The target was an ABM domain-containing protein from Alphaproteobacteria.

Target sequence: MLDELKVKLKKMEIKMPVLMVRGDVEDFDRWREVFDENAGARTAHGCQRVRRFRSTENPNHLLILFDWDTEENAKAFSASPQLARTQAKAGILPGRETAFFEEF

Starting minibinder sequence: SMIRELIKAAKKSFPSKEERRELMREVLEVVAEVMGMDVEDIENMSPEEKRKQLRRFRRKAARRYREDPRLAMMLYNLAQIALDKELLAELEED

All structures and effects on binding described here were inferred by computation, and none was measured.

## Variant 1: S13T

In the starting design, which served as the current lead, S13 of helix 1 hydrogen-bonded to the backbone of target K11 and rested against target M12. With S13T, computed binding stayed about level. Threonine lay against both K11 and M12 but did not make the hydrogen bond, and binder F14 lost touch with K11. The bond was apparently dispensable, or the new packing offset its loss. The substitution was not kept.

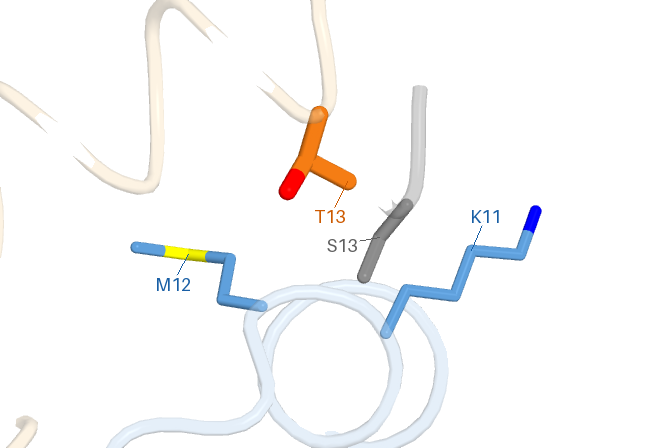
S13T beside target K11 and M12, with the old side chain in gray, the new one in orange and target residues in blue. Dashes in these pictures mark polar contacts in a single prediction; the text goes by what most predictions agree on, which may be fewer bonds.

## Variant 2: F14Y

F14, in the loop after the binder's first helix, lay against target K8, K11 and M12. F14Y brought no appreciable predicted change and was set aside. Tyrosine preserved those contacts and added a hydrogen bond to the K8 backbone, while binder S13 lost its bond to K11. One polar contact may simply have replaced another.

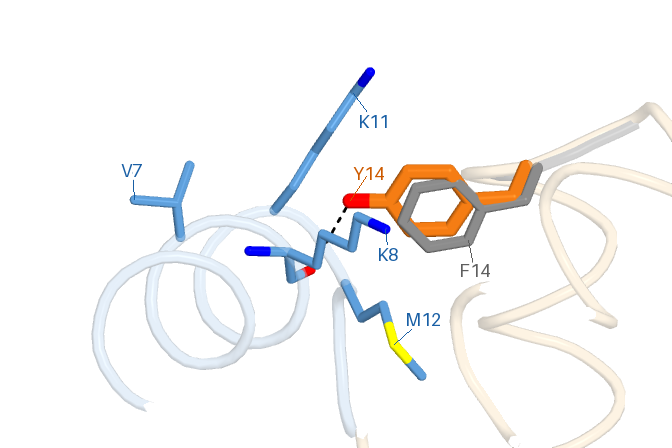
F14Y with target V7, K8, K11 and M12, the old binder overlaid on the new pose.

## Variant 3: L6R

Binder L6, on helix 1, made a hydrophobic contact with target I14. L6R was predicted to impair binding and was dropped. The variant could not be placed reliably on the target, so its contacts were unknown. A long, charged side chain was plausibly a poor partner for isoleucine, which offers nothing to compensate for the water that arginine would have to shed.

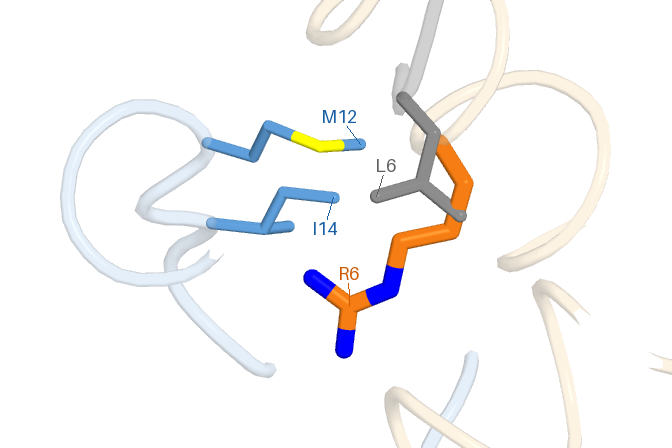
L6R near target M12 and I14.

## Variant 4: V30S

On helix 2 of the binder, V30 sat against target L2. Computed binding was essentially unchanged by V30S, and the current lead stood. Serine only grazed target M1 and L5. Elsewhere, binder L71 picked up target L9, while S13 lost its contacts with K11 and M12. The contact between valine and L2 seemed expendable, although these other shifts clouded the comparison.

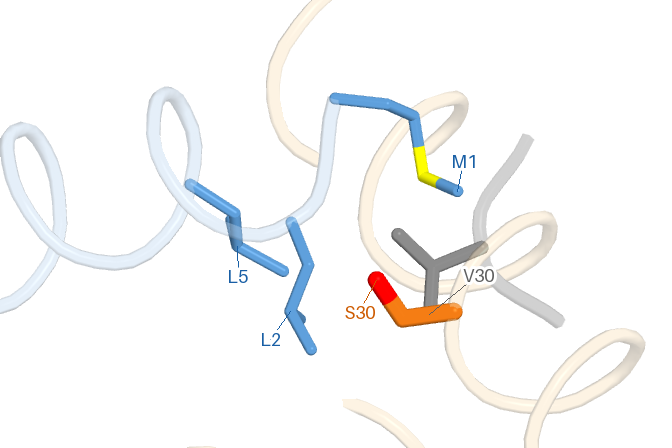
V30S near target M1, L2 and L5.

## Variant 5: A10G

Binder A10 lay within helix 1 and only brushed target M12. A10G produced a large predicted loss, with no dependable bound structure, and was discarded. So faint a contact could hardly explain an effect of that size. More likely, the flexibility of glycine and the missing methyl group unsettled the helix that presented binder L6, A9 and S13 to the target.

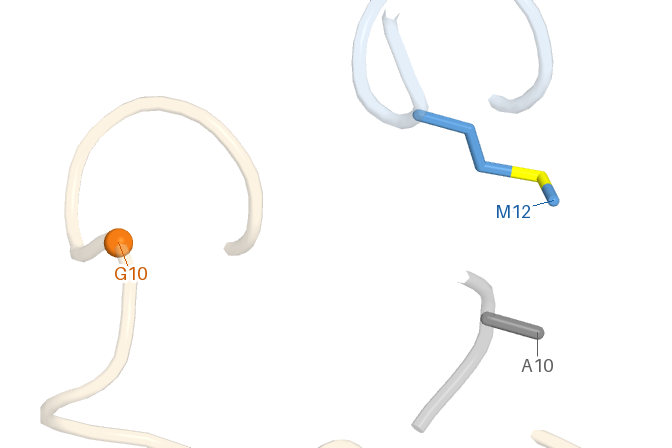
A10G near target M12, with the variant superimposed on the earlier design's pose.

## Variant 6: L23E

L23, in the binder's second helix, packed against target K8. Computed binding went down with L23E, which was not retained, and the position of the binder became uncertain. Glutamate might in principle have paired with the lysine. However, lysine also has a long hydrocarbon stem, and target L5, L9 and M12 lay nearby, so the site probably suited a nonpolar side chain better than a carboxylate.

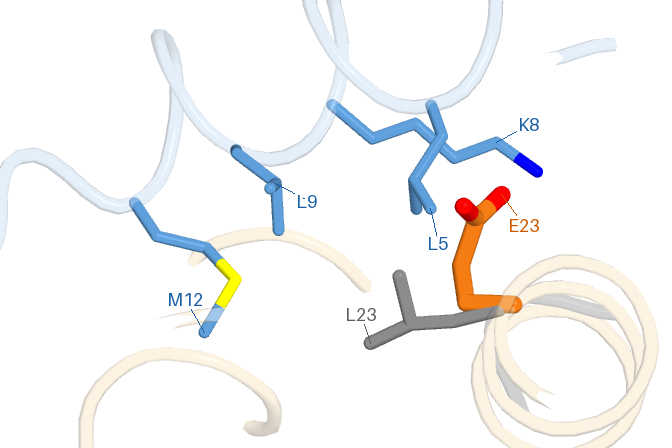
L23E near target L5, K8, L9 and M12, with the variant superimposed on the earlier design's pose.

## Variant 7: E26S

Binder E26, one turn further along helix 2, lay against target K8 and formed a salt bridge with it, but also came close to the like-charged target E4. E26S left predicted binding much as it was and was not adopted. Serine hydrogen-bonded to K8, and binder E33 and L71 gained contacts with target M1 and L2, respectively. Relief of the repulsion from E4 may have helped balance the lost salt bridge.

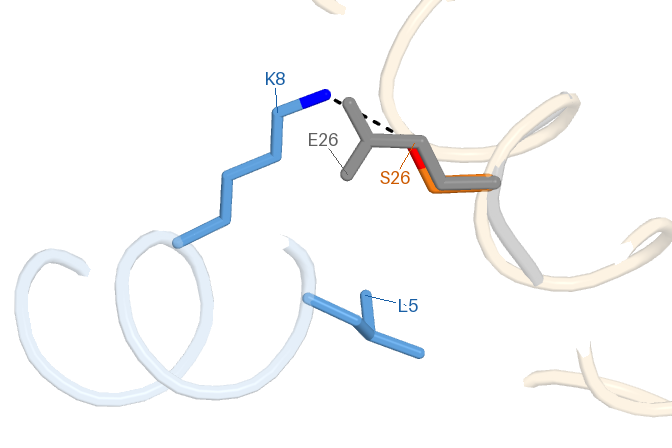
E26S with target L5 and K8, the old binder overlaid on the new pose.

## Variant 8: R4K

R4 belonged to helix 1 of the binder and had no persistent contact with the target. The prediction for R4K was neither a gain nor a loss, so arginine stayed. Lysine also made no lasting contact. Exchanging one positive side chain for another away from the interface presumably altered little that the target could sense.

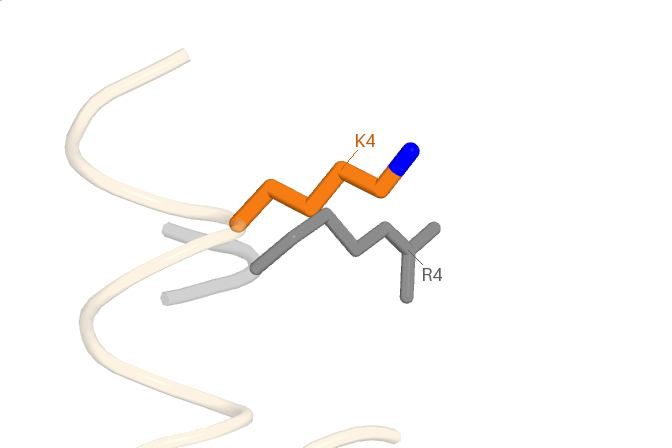
R4K, with no target residue close enough to be drawn.

## Variant 9: A10P

A10P returned to the helix 1 alanine that lightly touched target M12. Computed binding fell sharply, no trustworthy pose emerged, and the variant was abandoned. Proline lacks the amide hydrogen needed for helical hydrogen bonding and tends to kink a helix. Glycine and proline differ greatly in shape but are both poor helix formers, which suggested that A10 mattered chiefly for the binder's own structure.

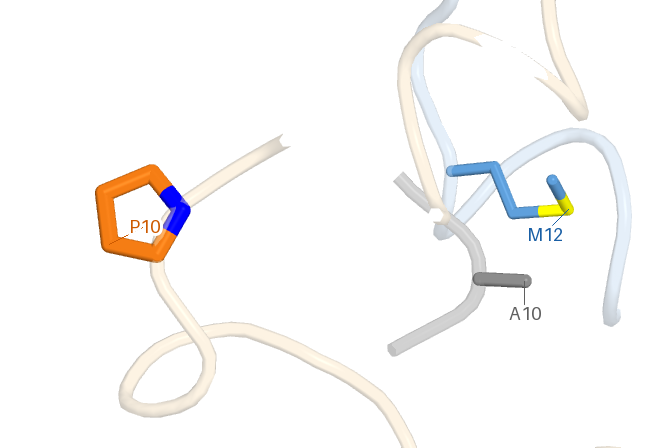
A10P near target M12, with the variant superimposed on the earlier design's pose.

## Variant 10: L6A

L6A shortened the binder leucine that leaned on target I14. The result was a predicted loss, and leucine remained in place. The bound arrangement was too uncertain to interpret. Alanine is uncharged and favors helices, so neither charge nor helix propensity was a likely cause. Together with L6R, this suggested that the position needed both bulk and hydrophobicity.

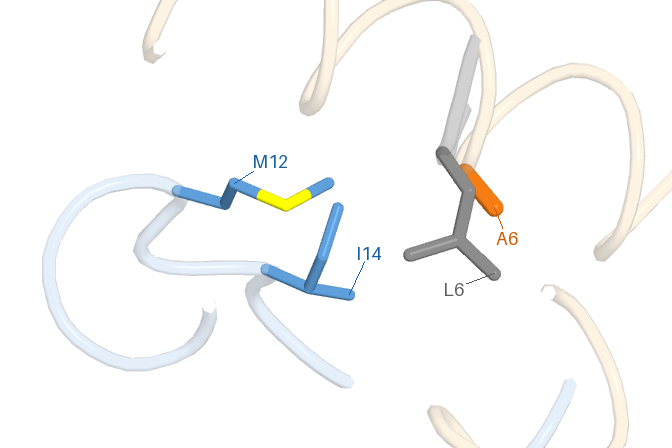
L6A near target M12 and I14, with the variant superimposed on the earlier design's pose.

## Variant 11: E29D

E29, on binder helix 2, did not consistently touch the target. Computed binding held steady with E29D, leaving the current lead unchanged. Aspartate did make contact with target M1. That residue lay at the very start of the target chain, where likely mobility could limit the value of a contact.

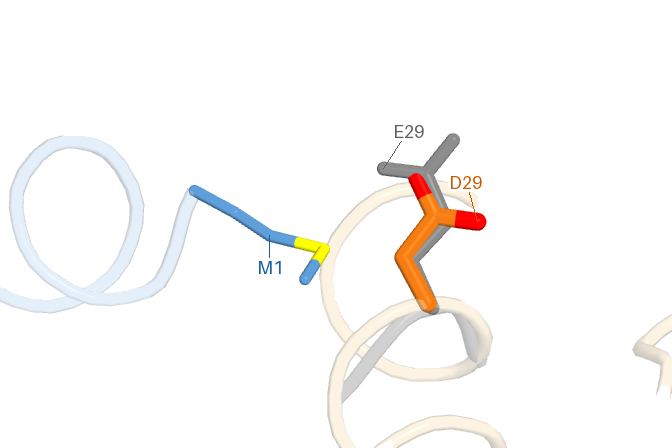
E29D with target M1, the old binder overlaid on the new pose.

## Variant 12: E5D

Binder E5, in helix 1, made only glancing contact with target I14. E5D had no clear effect on predicted binding and was passed over. Aspartate skimmed I14 in the same way, and binder S13 no longer packed against target M12. Shortening the side chain preserved its charge, and neither acid appeared to contribute much beside the nonpolar isoleucine.

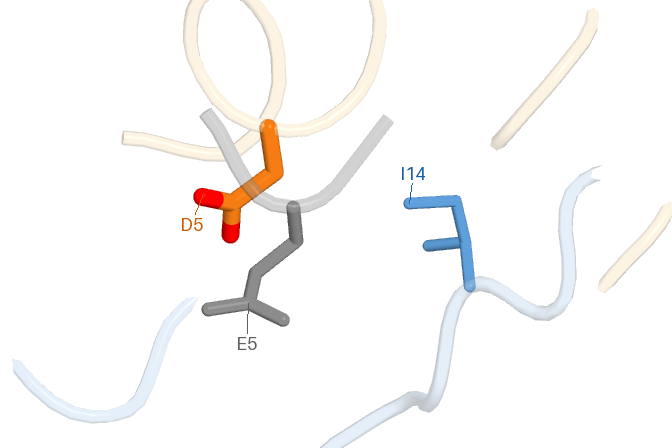
E5D near target I14.

## Variant 13: E26N

E26N placed a neutral amide where the binder's glutamate had paired with target K8 and approached target E4. Predicted binding was comparable to that of the current lead, which was retained. Asparagine made only faint contact with target E4, L5 and K8. As with serine, attraction and repulsion disappeared together, suggesting that the charge at this position brought little net benefit.

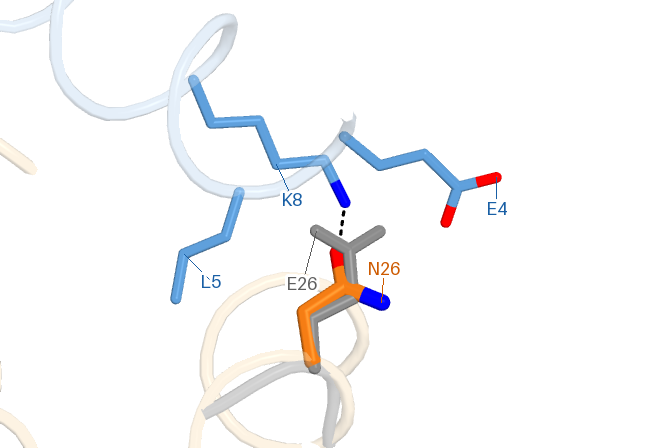
E26N with target E4, L5 and K8, the old binder overlaid on the new pose.

## Variant 14: L23H

The helix 2 leucine that rested on target K8 was next changed by L23H. This substitution was predicted to impair binding and went no further. The calculation did not settle on a credible complex. Histidine is flat and polar, and like glutamate it probably failed to reproduce the aliphatic packing of leucine. That both lost ground pointed to more than a problem with negative charge.

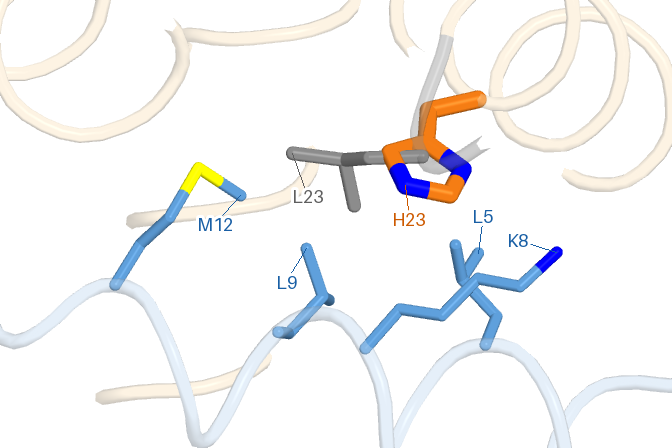
L23H near target L5, K8, L9 and M12.

## Variant 15: E29F

E29F put an aromatic ring in place of the helix 2 glutamate that had no stable partner on the target. No real gain or loss was predicted, and the substitution was left behind. Phenylalanine settled against target M1, as did binder E26. A small acid and a large hydrophobe had now both reached M1 without benefit, so contact there appeared to count for little.

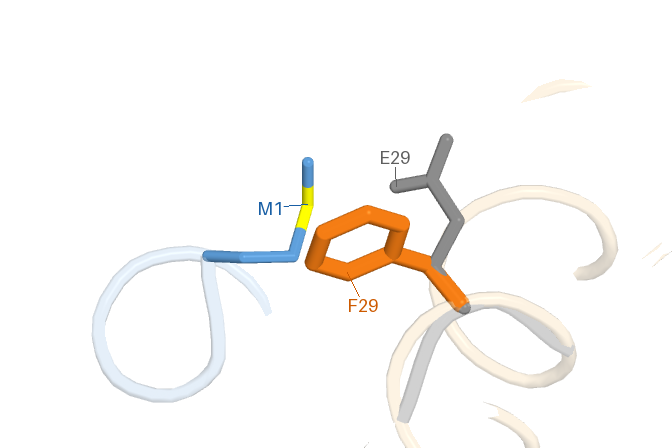
E29F with target M1, the old binder overlaid on the new pose.

## Variant 16: M73I

M73, on helix 5 of the binder, lay against target M16 and D69. M73I gave a large predicted gain and became the current lead. Isoleucine kept M16 but exchanged D69 for Q48 and R49, both on a target strand.

New contacts also appeared elsewhere. The backbone of binder S1 hydrogen-bonded to target D69, binder E5 met target T70, and binder R70 hydrogen-bonded to the backbone of target K15. Isoleucine is branched and less flexible than methionine, and it may have seated helix 5 more snugly while letting the start of helix 1 approach the target. The gain probably reflected this wider adjustment as well as the local packing.

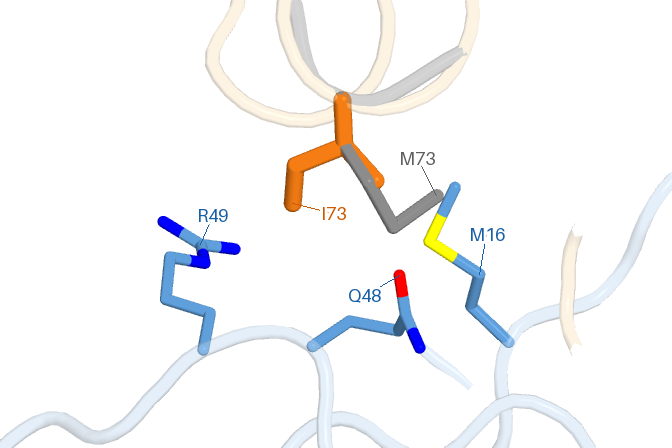
M73I with target M16, Q48 and R49, the old binder overlaid on the new pose.

## Variant 17: E5V

In the current lead, which now carried I73, binder E5 rested against target T70. Computed binding went up with E5V, and this variant took over with both substitutions. Valine packed against target D69 instead, while binder E29 lost a contact with target M1. Removing a negative charge near D69 was a plausible reason for the gain, and valine also supplied a compact nonpolar surface near target I14. The neutral result for E5D, which kept the charge, fitted this reading, although it was obtained before M73I.

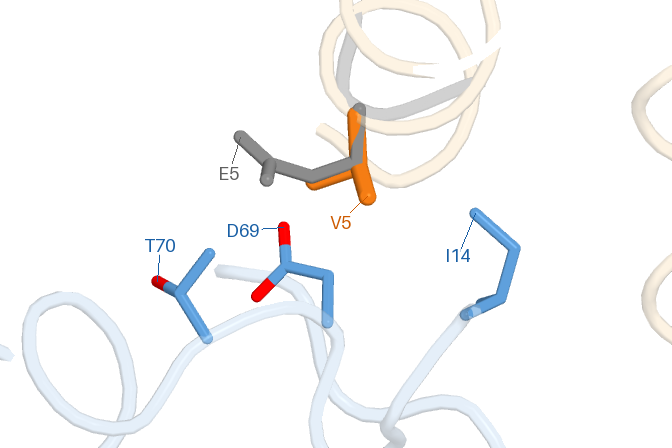
E5V near target I14, D69 and T70.

## Variant 18: S46D

S46 sat in a binder loop and made no regular contact with the target. With S46D, predicted binding scarcely moved, and the current lead kept its serine. Aspartate likewise stayed clear of the target, so the added charge was probably too remote to matter.

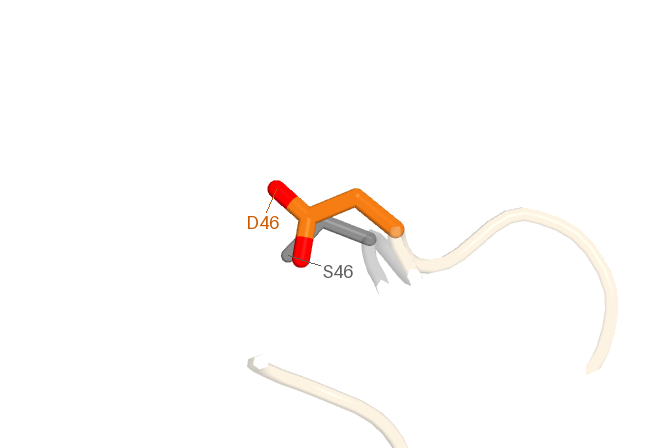
S46D, with no target residue near enough to be shown.

## Variant 19: E26M

In the current lead, binder E26 still formed its salt bridge with target K8 and still lay near target E4. E26M left computed binding about the same and was not carried forward. Methionine spread across target M1, E4, L5 and K8. Binder E29 regained M1, while V30 lost target L2. Broader packing therefore seemed no more valuable here than the mixed electrostatics of glutamate or the small polar side chains tried earlier.

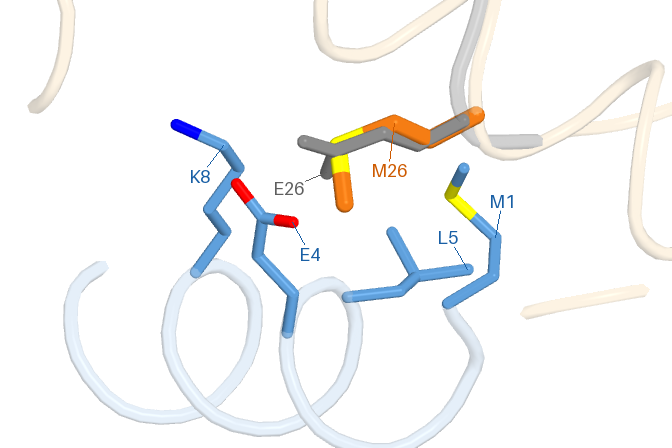
E26M with target M1, E4, L5 and K8.

## What the predictions favor

The best design was variant 17, which combined M73I and E5V and showed a large predicted gain over the starting design. Its interface was modelled with confidence.

Final sequence: SMIRVLIKAAKKSFPSKEERRELMREVLEVVAEVMGMDVEDIENMSPEEKRKQLRRFRRKAARRYREDPRLAIMLYNLAQIALDKELLAELEED

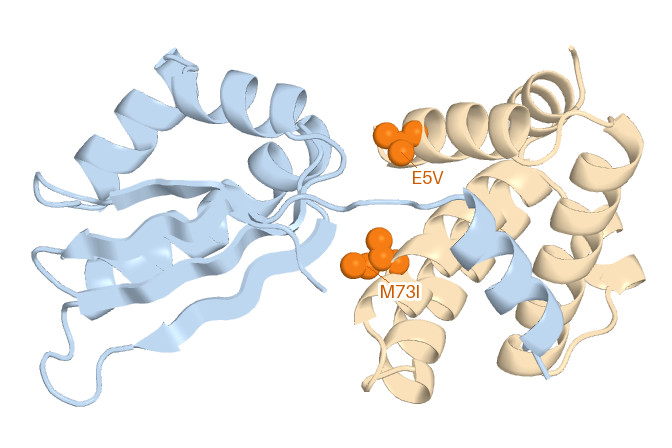
The whole final complex, with the target in pale blue, the binder in pale orange and the side chains that differ from the start as orange spheres.

The predictions favored nonpolar side chains along the target's first helix and the loop after it. Binder L6 on target I14 and binder L23 on target K8 were the sensitive contacts, and each did best as leucine among the residues tried. Binder F14 covered target K8, K11 and M12, with tyrosine an equal alternative. Binder A9, V27 and M74 added packing on target M12, L5, and L9 with I14, respectively, but were never varied.

The predicted gains came around target M16, Q48, R49 and D69. These favored a branched hydrophobe, isoleucine, at binder position 73 and an uncharged valine at position 5. In the final model, binder R70 also formed salt bridges with target D67 and E103 and a hydrogen bond to the M16 backbone, despite the nearby positive charges of target R49 and R51. Binder N77 hydrogen-bonded to target Q48. The individual worth of these polar contacts was untested.

Binder positions 4, 13, 26, 29, 30 and 46 tolerated the substitutions tried, and extra contact with target M1 brought no predicted reward. The predictions argued against a charged or much smaller side chain at position 6, a polar one at position 23, and an acid at position 5 beside target D69. Most strongly, they argued against glycine or proline at position 10, where helix-favoring alanine appeared to support the binding surface while hardly touching the target.